Designing an antibody Fv against a HicB-like antitoxin

This site poses a problem of mixed chemistry. An acidic helical face lies beside strands bearing small hydrophobic side chains, so a binder has to accommodate carboxylates and cover nonpolar surface at once. The target is a HicB-like antitoxin domain-containing protein, from a toxin-antitoxin system.

Target sequence: MKITAVVKKGEKQYVALCPELDVVSQGYTVKEAVANLKEACELYLEDEDAEIPAATAVIKTLEIPFNYVKTACAVGA

Starting Fv: VH: QVQLQQSGGGLVQPGGSMKIFCAASGFNFGRFPMDWVRQSPEKGLEWVAEINNKLNNYETYYAESVKGRFTITRDDSKSRMSLQMNSLRAEDTGIYYCSGRRDGKDYWGQGTTVTVSS VL: DIQLTQTPLSLPVSLGDQASISCRSSQSLEVFPGYSMLHWYLQKPGQSPKLLIYKAKRRASGVPDRFSGSGSGTDFTLKISSVEAEDLGVYFCSQTLGRRTFGGGTKLEIK

In silico complex, binder last:
């Protein structure tokens, strides 16, 4: 089974989320956070009440215009 | 059936030592980080110490108030955790709970009373 | 350390009433949108705490649906839609974003 890990850095630790299983874990490195997440997901799936995801997540990266508003004001055309 | 069975505790004089225990059954103890949380009327619920699982190299962490005096250990082959408490003070008095937690799973022992008094 | 402040300290109710308990954190507990590391426990007299709600909104296994959690970031609420006698005891919030800390507790008791 394939599942998704979304990782970001918190204040002291990285936080990893599996959106398909609604599971969160933390770690001091990205590798630690992902390893902890994998183990937590495996333990979740051992539960008789565990909900099995119908579909996997699709990850997309979007480029959003942000600087053009600041550039328009700052450059002074 | 998940169970965390605690033992040890009792009365001890200031400066004394005591060891308390937590025995687990009915869940995969070796995969759980484990901690001790104590409870007193003055401070309420207060985290004391944590020992991580094998995946995280059994790393230990301590509350500043107990650092250097308390030692948390675990033996996964026996599904047991213990807390060695040295140089005990009156403010260490309370009910000590062992606890194991993962996302959505949170197990507690029945509590062990530790009384530090002359 | 992250401080948690609960209100009220005591909440007298009649059976069947709705009850509402507040927990405020000294800093945001939100790690992702919709994911706050804030949990609710019930401690009945002579017993250890038991998990009711985790990550602010998720009911633990076996917890009746009359219990619900809401809030994100710094302000959180536990609601009991219709209080039953078995719900009496002390409620604690707790956070796991940093070193585990607990709120001071709210005693739910009969008027």
């Amino acid at each position: 089974m394939k599942i998704t890990a979304v990782v970001k850095k918190g204040e002291k630790q990285y936080v990893a989320l599996c959106p398909e299983l609604d599971v969160v874990s933390q770690g001091y490195t990205v590798k630690e956070a992902v390893a902890n997440l994998k183990e937590a997901c495996e333990l979740y799936l051992e539960d008789e009440d565990a909900e099995i995801p119908a579909a996997t997540a699709v990850i997309k990266t979007l480029e959003i215009p942000f600087n053009y508003v600041k550039t328009a004001c700052a450059v002074g055309a | 059936q998940v169970q965390l069975q605690q033992s040890g505790g009792g009365l001890v004089q200031p400066g004394g030592s005591m060891k308390i225990f937590c025995a687990a059954s009915g869940f995969n103890f070796g995969r759980f980080p484990m901690d001790w949380v104590r409870q007193s009327p003055e401070k309420g619920l207060e985290w004391v110490a944590e020992i991580n699982n094998k995946l995280n190299n059994y790393e230990t962490y301590y509350a500043e108030s107990v650092k250097g005096r308390f030692t948390i250990t675990r033996d996964d082959s026996k599904s047991r955790m213990s807390l060695q408490m040295n140089s005990l003070r009156a403010e260490d008095t309370g009910i000590y709970y062992c606890s194991g937690r993962r996302d959505g799973k949170d197990y507690w022992g029945q509590g062990t009373t530790v009384t530090v008094s002359s | 350390d992250i401080q948690l402040t609960q209100t009220p300290l005591s909440l007298p109710v009649s059976l069947g009433d709705q009850a509402s308990i507040s927990c405020r954190s000294s800093q945001s507990l939100e790690v992702f949108p919709g994911y706050s590391m804030l949990h609710w426990y019930l401690q009945k007299p002579g017993q250890s705490p038991k998990l009711l709600i985790y990550k602010a909104k998720r009911r633990a296994s076996g917890v009746p649906d009359r219990f619900s959690g809401s809030g994100s970031g710094t302000d959180f609420t536990l609601k009991i839609s219709s209080v039953e006698a078995e719900d009496l005891g002390v409620y604690f919030c707790s956070q796991t974003l940093g070193r585990r800390t607990f709120g001071g507790g709210t005693k739910l008791e009969i008027k």

Every structure and outcome here is computed, by comparing predicted interfaces, and none is measured. Numbering runs sequentially along each chain. Binder residues are labelled heavy or light, and unlabelled residues belong to the target. Each variant is built on the best design so far, the incumbent.

1. Heavy N28S, R31K, R102N and G104P together outperform the starting design in silico and are carried forward. In CDR-H1, heavy S28 brushes L43 and E46, while heavy K31 still lies against E39 and L43 but lacks the arginine's salt bridge to E42. In CDR-H3, heavy N102 gives up a salt bridge to E39 while staying on A40 and L43, and heavy P104 newly meets Y44. Better nonpolar coverage may offset the lost ion pairs, though no change is isolated.

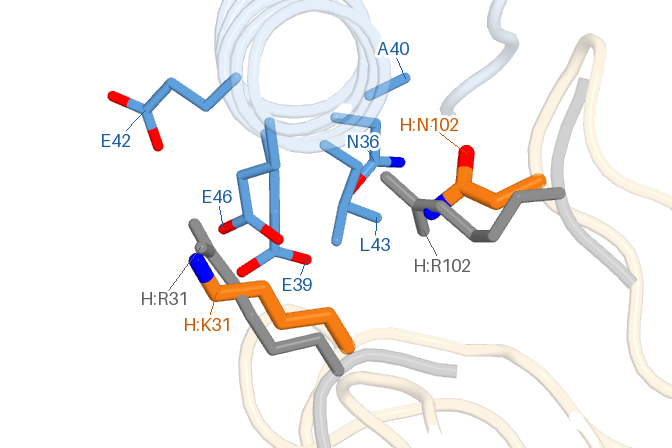
Heavy R31K and R102N near E39, A40, E42 and L43, with old side chains gray, new ones orange and target residues blue. Each close-up shows one of several predicted models, with close polar atoms joined by dashes; the text follows the consensus of the predictions, so the two can differ.

2. Heavy D103I underperforms the incumbent by a wide margin. The CDR-H3 aspartate hydrogen-bonds to the backbone of V24, whereas isoleucine finds no stable contact. A hydrocarbon side chain cannot satisfy a strand's polar backbone, which probably explains the loss.

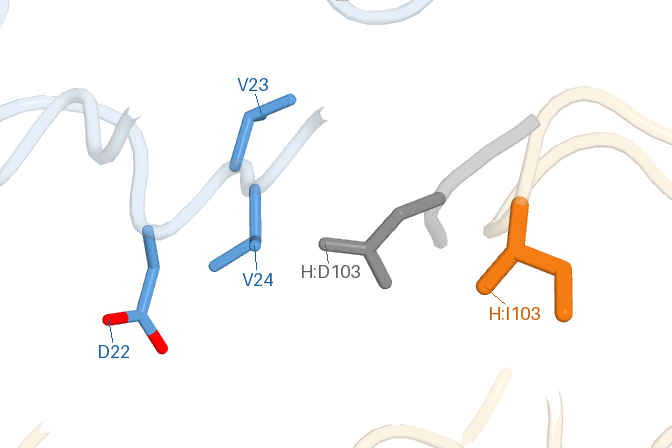
Heavy D103I beside D22, V23 and V24.

3. The pairing of heavy K31S with light L97D underperforms severely. Heavy K31 had covered E39 and L43, and light L97 in CDR-L3 had a backbone hydrogen bond to Q26. The variant cannot be placed reliably, so contacts offer no explanation.

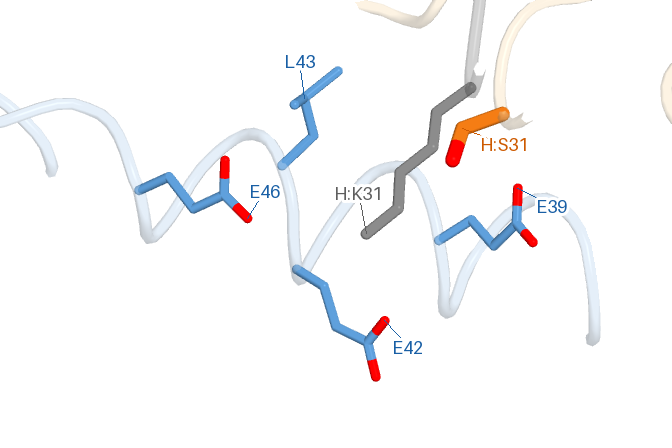
Heavy K31S near E39, E42, L43 and E46.

4. With light Y35V, the design underperforms in silico. This CDR-L1 tyrosine rests on L17, D22 and V24 and hydrogen-bonds to D22. Valine only grazes D22 and V24, apparently too short to replace the ring. The bonds from heavy D103 to V24 and heavy K105 to D47 also disappear.

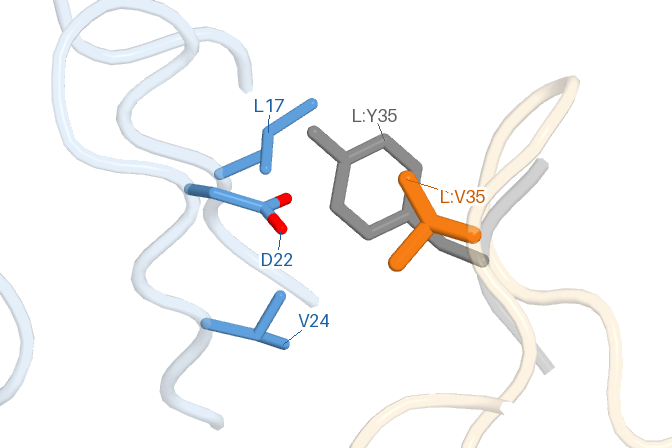
Light Y35V with L17, D22 and V24.

5. Heavy S28G and K31A, combined with light Y35H and M37R, greatly underperform. The original residues touched both the helix around L43 and the strands around V24. No dependable binding mode emerges, and blame cannot be divided among the changes.

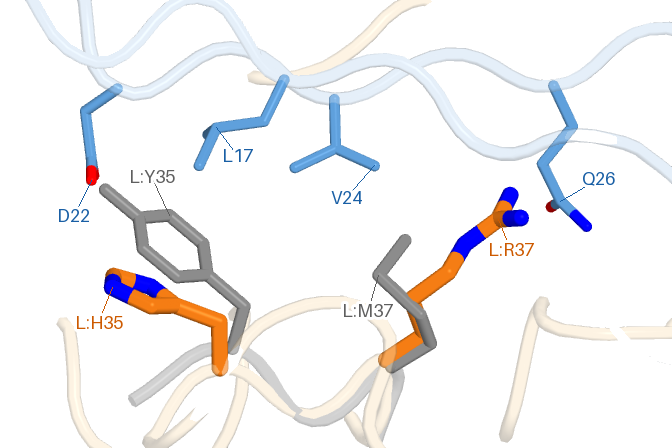
Light Y35H and M37R near L17, D22, V24 and Q26, with the variant laid onto the earlier design's pose.

6. A variant carrying heavy K31T, N102S and D103K plus light R58G also underperforms heavily. It replaces residues that covered L43, bonded to the V24 backbone and, from CDR-L2, paired with D22. Any of these could matter, but the predicted placement is too uncertain to say.

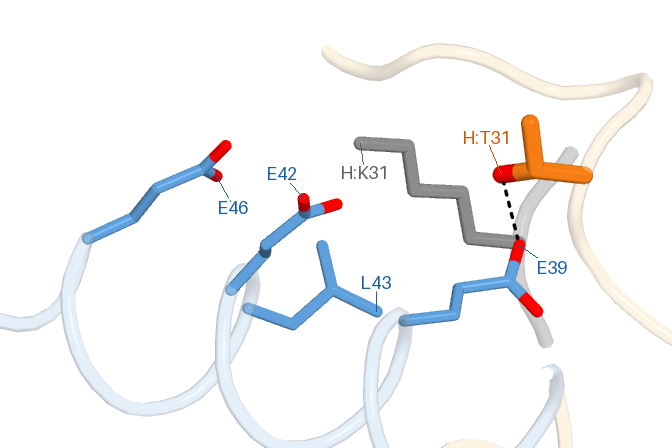
Heavy K31T near E39, E42, L43 and E46.

7. Light V31L with L97F underperforms the incumbent. Light L31 extends from V15 to V24 and Q26 but loses the backbone hydrogen bond to K8, and light F97 loses the one to Q26. Heavy D103 and K105 also lose their polar contacts, suggesting that the added bulk shifts the fit.

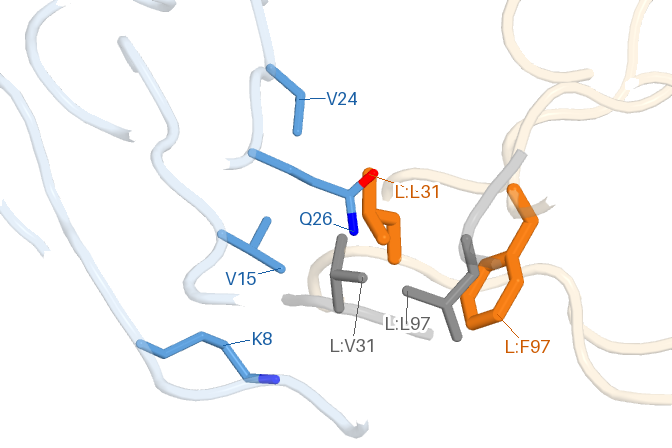
Light V31L and L97F among K8, V15, V24 and Q26.

8. Together, heavy N53D and D103I strongly underperform. In CDR-H2, a hydrogen bond to E39 gives way to a close approach between carboxylates, and heavy I103 again lacks a lasting contact. Repulsion is plausible, but the isoleucine alone was already very costly.

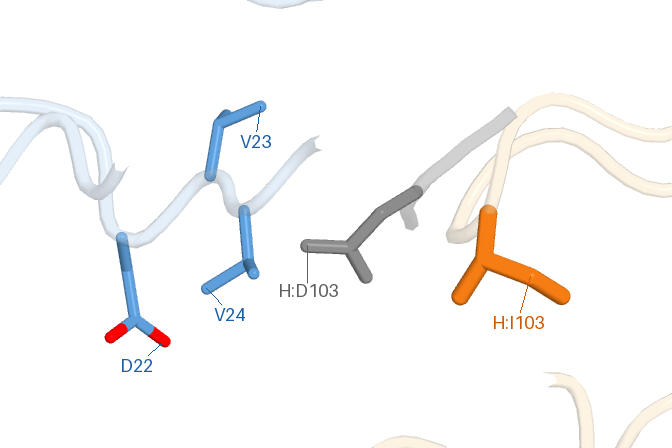
Heavy D103I next to D22, V23 and V24.

9. Heavy D103S underperforms sharply in silico. Serine is polar, yet it too fails to hold the V24 backbone, and light K55 loses its salt bridge to D22. The position seems to need aspartate's reach or charge as well as polarity.

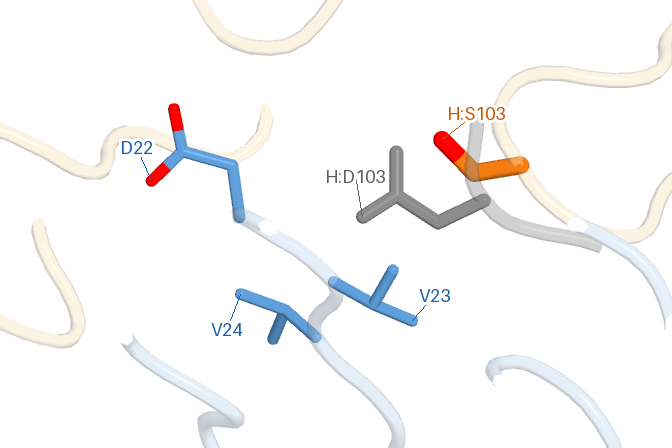
Heavy D103S beside D22, V23 and V24.

10. Combining heavy K31Y, F32V and D106F with light L97Y gives a variant that underperforms by a long way. Heavy Y31 adds a hydrogen bond to E42, heavy V32 stays on L43, and heavy position 106 remains without a steady partner. Light Y97 merely skims E11 and Q26. The backbone bonds from light positions 97 and 31, to Q26 and K8 respectively, are gone, which may outweigh the gains.

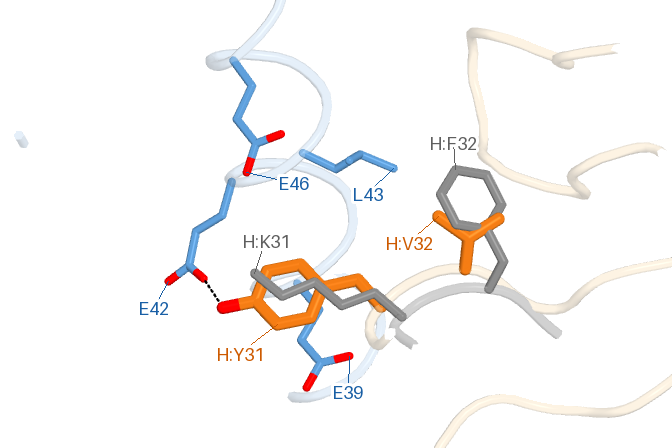
Heavy K31Y and F32V facing E39, E42, L43 and E46.

11. Light F32Y alone underperforms drastically. The CDR-L1 phenylalanine sits against V6, K8, V15 and L17. Tyrosine loses V15, and the salt bridge between light K55 and D22 also goes. A hydroxyl is probably hard to accommodate in this largely nonpolar patch.

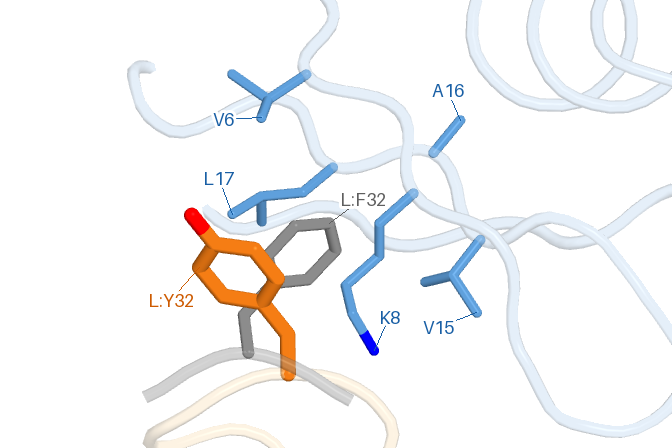
Light F32Y against V6, K8, V15 and L17.

12. Heavy K31R with F32Y roughly matches the incumbent and is not kept. The arginine forms salt bridges with E39, E42 and E46, and the tyrosine stays on L43. Meanwhile heavy N53 loses its bond to E39 and heavy K105 leaves L43, so gains and losses may cancel.

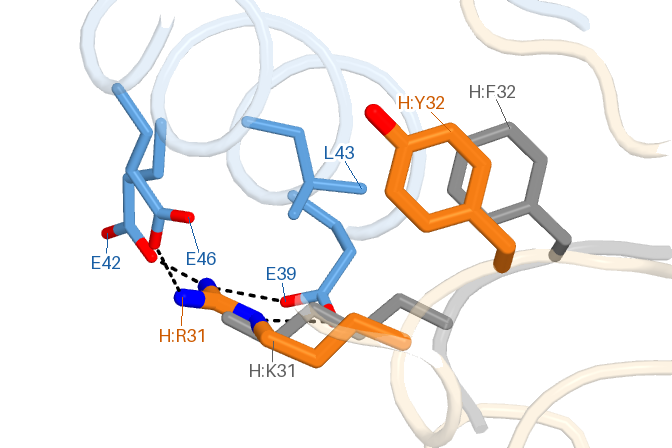
Heavy K31R and F32Y near E39, E42, L43 and E46.

13. Heavy F32W and N53L, joined by light Y35F and T96L, underperform very substantially. Heavy W32 keeps L43, and light L96 makes a backbone bond to Q13. However, heavy L53 and light F35 retain only packing where their predecessors hydrogen-bonded to E39 and D22, and heavy P104 leaves Y44. Depriving these carboxylates of donors is one possible cost.

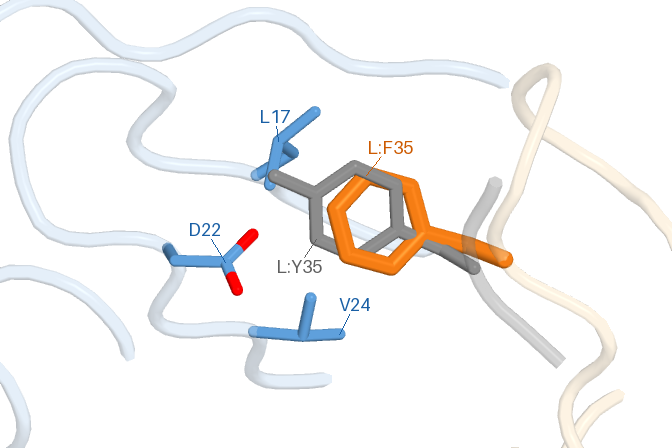
Light Y35F with L17, D22 and V24.

14. On its own, heavy F32H underperforms in silico. Histidine still meets L43, and heavy K31 gains a salt bridge to E42 while light K55 loses its own to D22. The contacts give no clear cause, though a more polar ring may suit leucine less well.

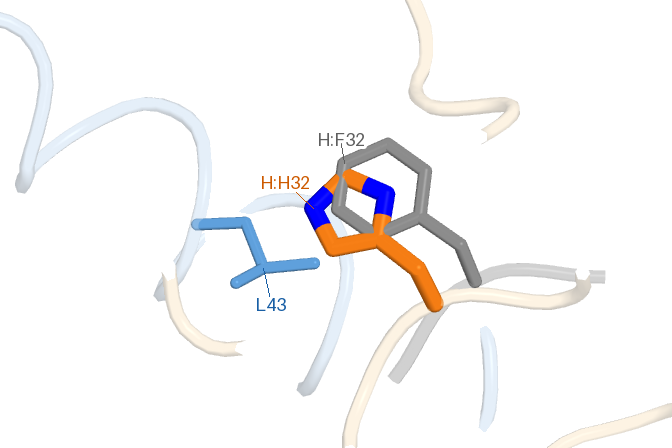
Heavy F32H beside L43.

15. Heavy N52R outperforms the incumbent in silico and replaces it. The CDR-H2 asparagine had no consistent partner, whereas arginine lies against Y28 and forms a salt bridge with E32. Its length and charge appear to recruit new target surface without sacrificing existing contacts.

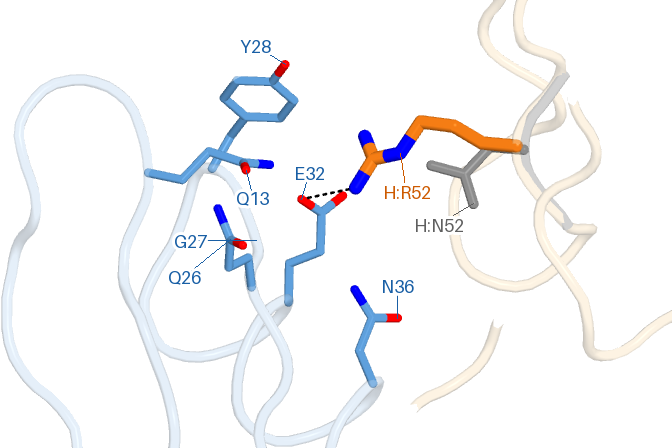
Heavy N52R with Q26, Y28, E32 and N36.

16. The combination of heavy K105I and light F32Y underperforms dramatically. The isoleucine keeps L43 but cannot pair with D47. This time the tyrosine retains V15 and adds hydrogen bonds to the backbone of V6, K8 and V15, to no overall benefit. Since it was already costly alone, the price of losing the lysine is unresolved.

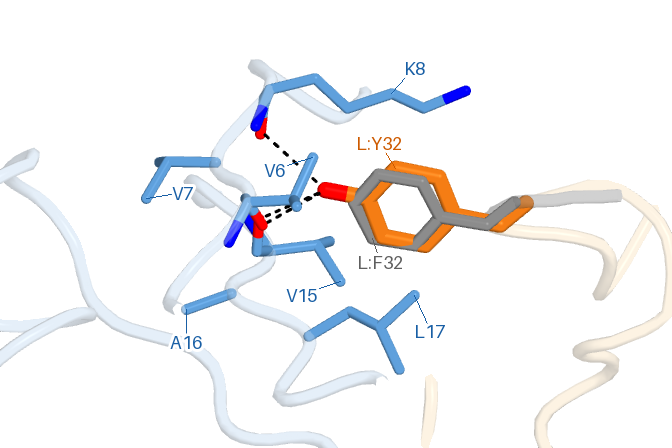
Light F32Y among V6, K8, V15 and L17.

17. Heavy N53K with light R100L outperforms in silico, and the pair becomes part of the incumbent. Lysine turns the hydrogen bond to E39 into a salt bridge, while light position 100 has no stable target contact before or after. The new ion pair is the likelier explanation, but an indirect effect of the leucine cannot be excluded.

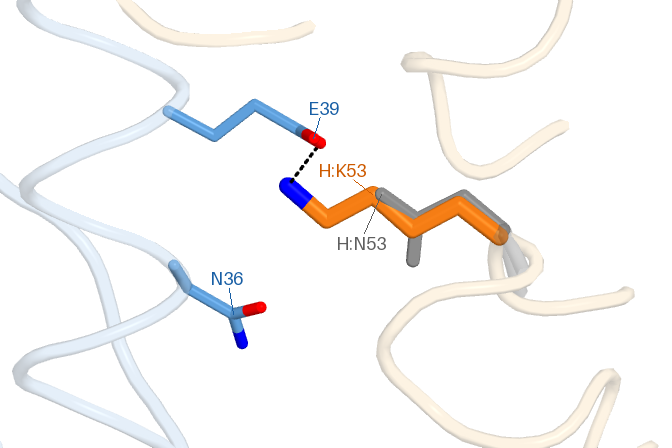
Heavy N53K beside N36 and E39.

18. Heavy N56T performs on a par with the incumbent, which stays. Threonine rests against E32 and gives up the asparagine's hydrogen bond to N36. Heavy K53 now bonds to N36, perhaps compensating.

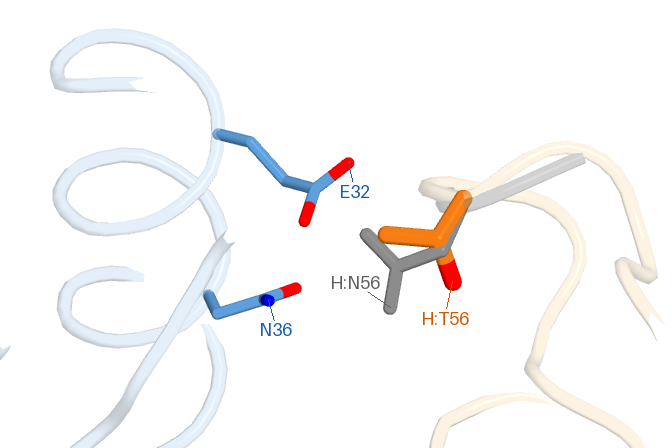
Heavy N56T near E32 and N36.

The best design overall is variant 17, which carries heavy N28S, R31K, N52R, N53K, R102N and G104P with light R100L. It far outperforms the start in silico, and its interface is predicted with confidence.

Final Fv: VH: QVQLQQSGGGLVQPGGSMKIFCAASGFSFGKFPMDWVRQSPEKGLEWVAEIRKKLNNYETYYAESVKGRFTITRDDSKSRMSLQMNSLRAEDTGIYYCSGRNDPKDYWGQGTTVTVSS VL: DIQLTQTPLSLPVSLGDQASISCRSSQSLEVFPGYSMLHWYLQKPGQSPKLLIYKAKRRASGVPDRFSGSGSGTDFTLKISSVEAEDLGVYFCSQTLGRLTFGGGTKLEIK

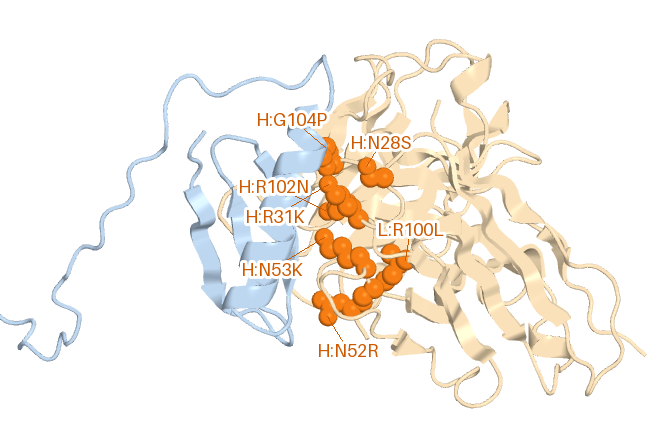
The final complex, with the target pale blue, the binder pale orange and side chains that differ from the start as orange spheres.

On the helical face, the predictions favor long cationic side chains placed at particular carboxylates: heavy R52 at E32, heavy K53 at E39 and heavy K105 at D47, although only the first is tested in isolation. Heavy K31, F32, N102 and P104 cover the surface around L43 and Y44. On the strands, they favor aspartate at heavy 103 for the V24 backbone, phenylalanine at light 32 for the nonpolar patch, and tyrosine at light 35 to span L17, V24 and D22, with light K55 and R58 also pairing with D22.

The modelled results argue against replacing heavy D103, adding a hydroxyl to light F32, shrinking light Y35 or putting histidine at heavy 32. More tentatively, they discourage an acid facing E39 and extra bulk at light 31 and 97. New contacts are expected to help most when the existing backbone hydrogen bonds and packing survive.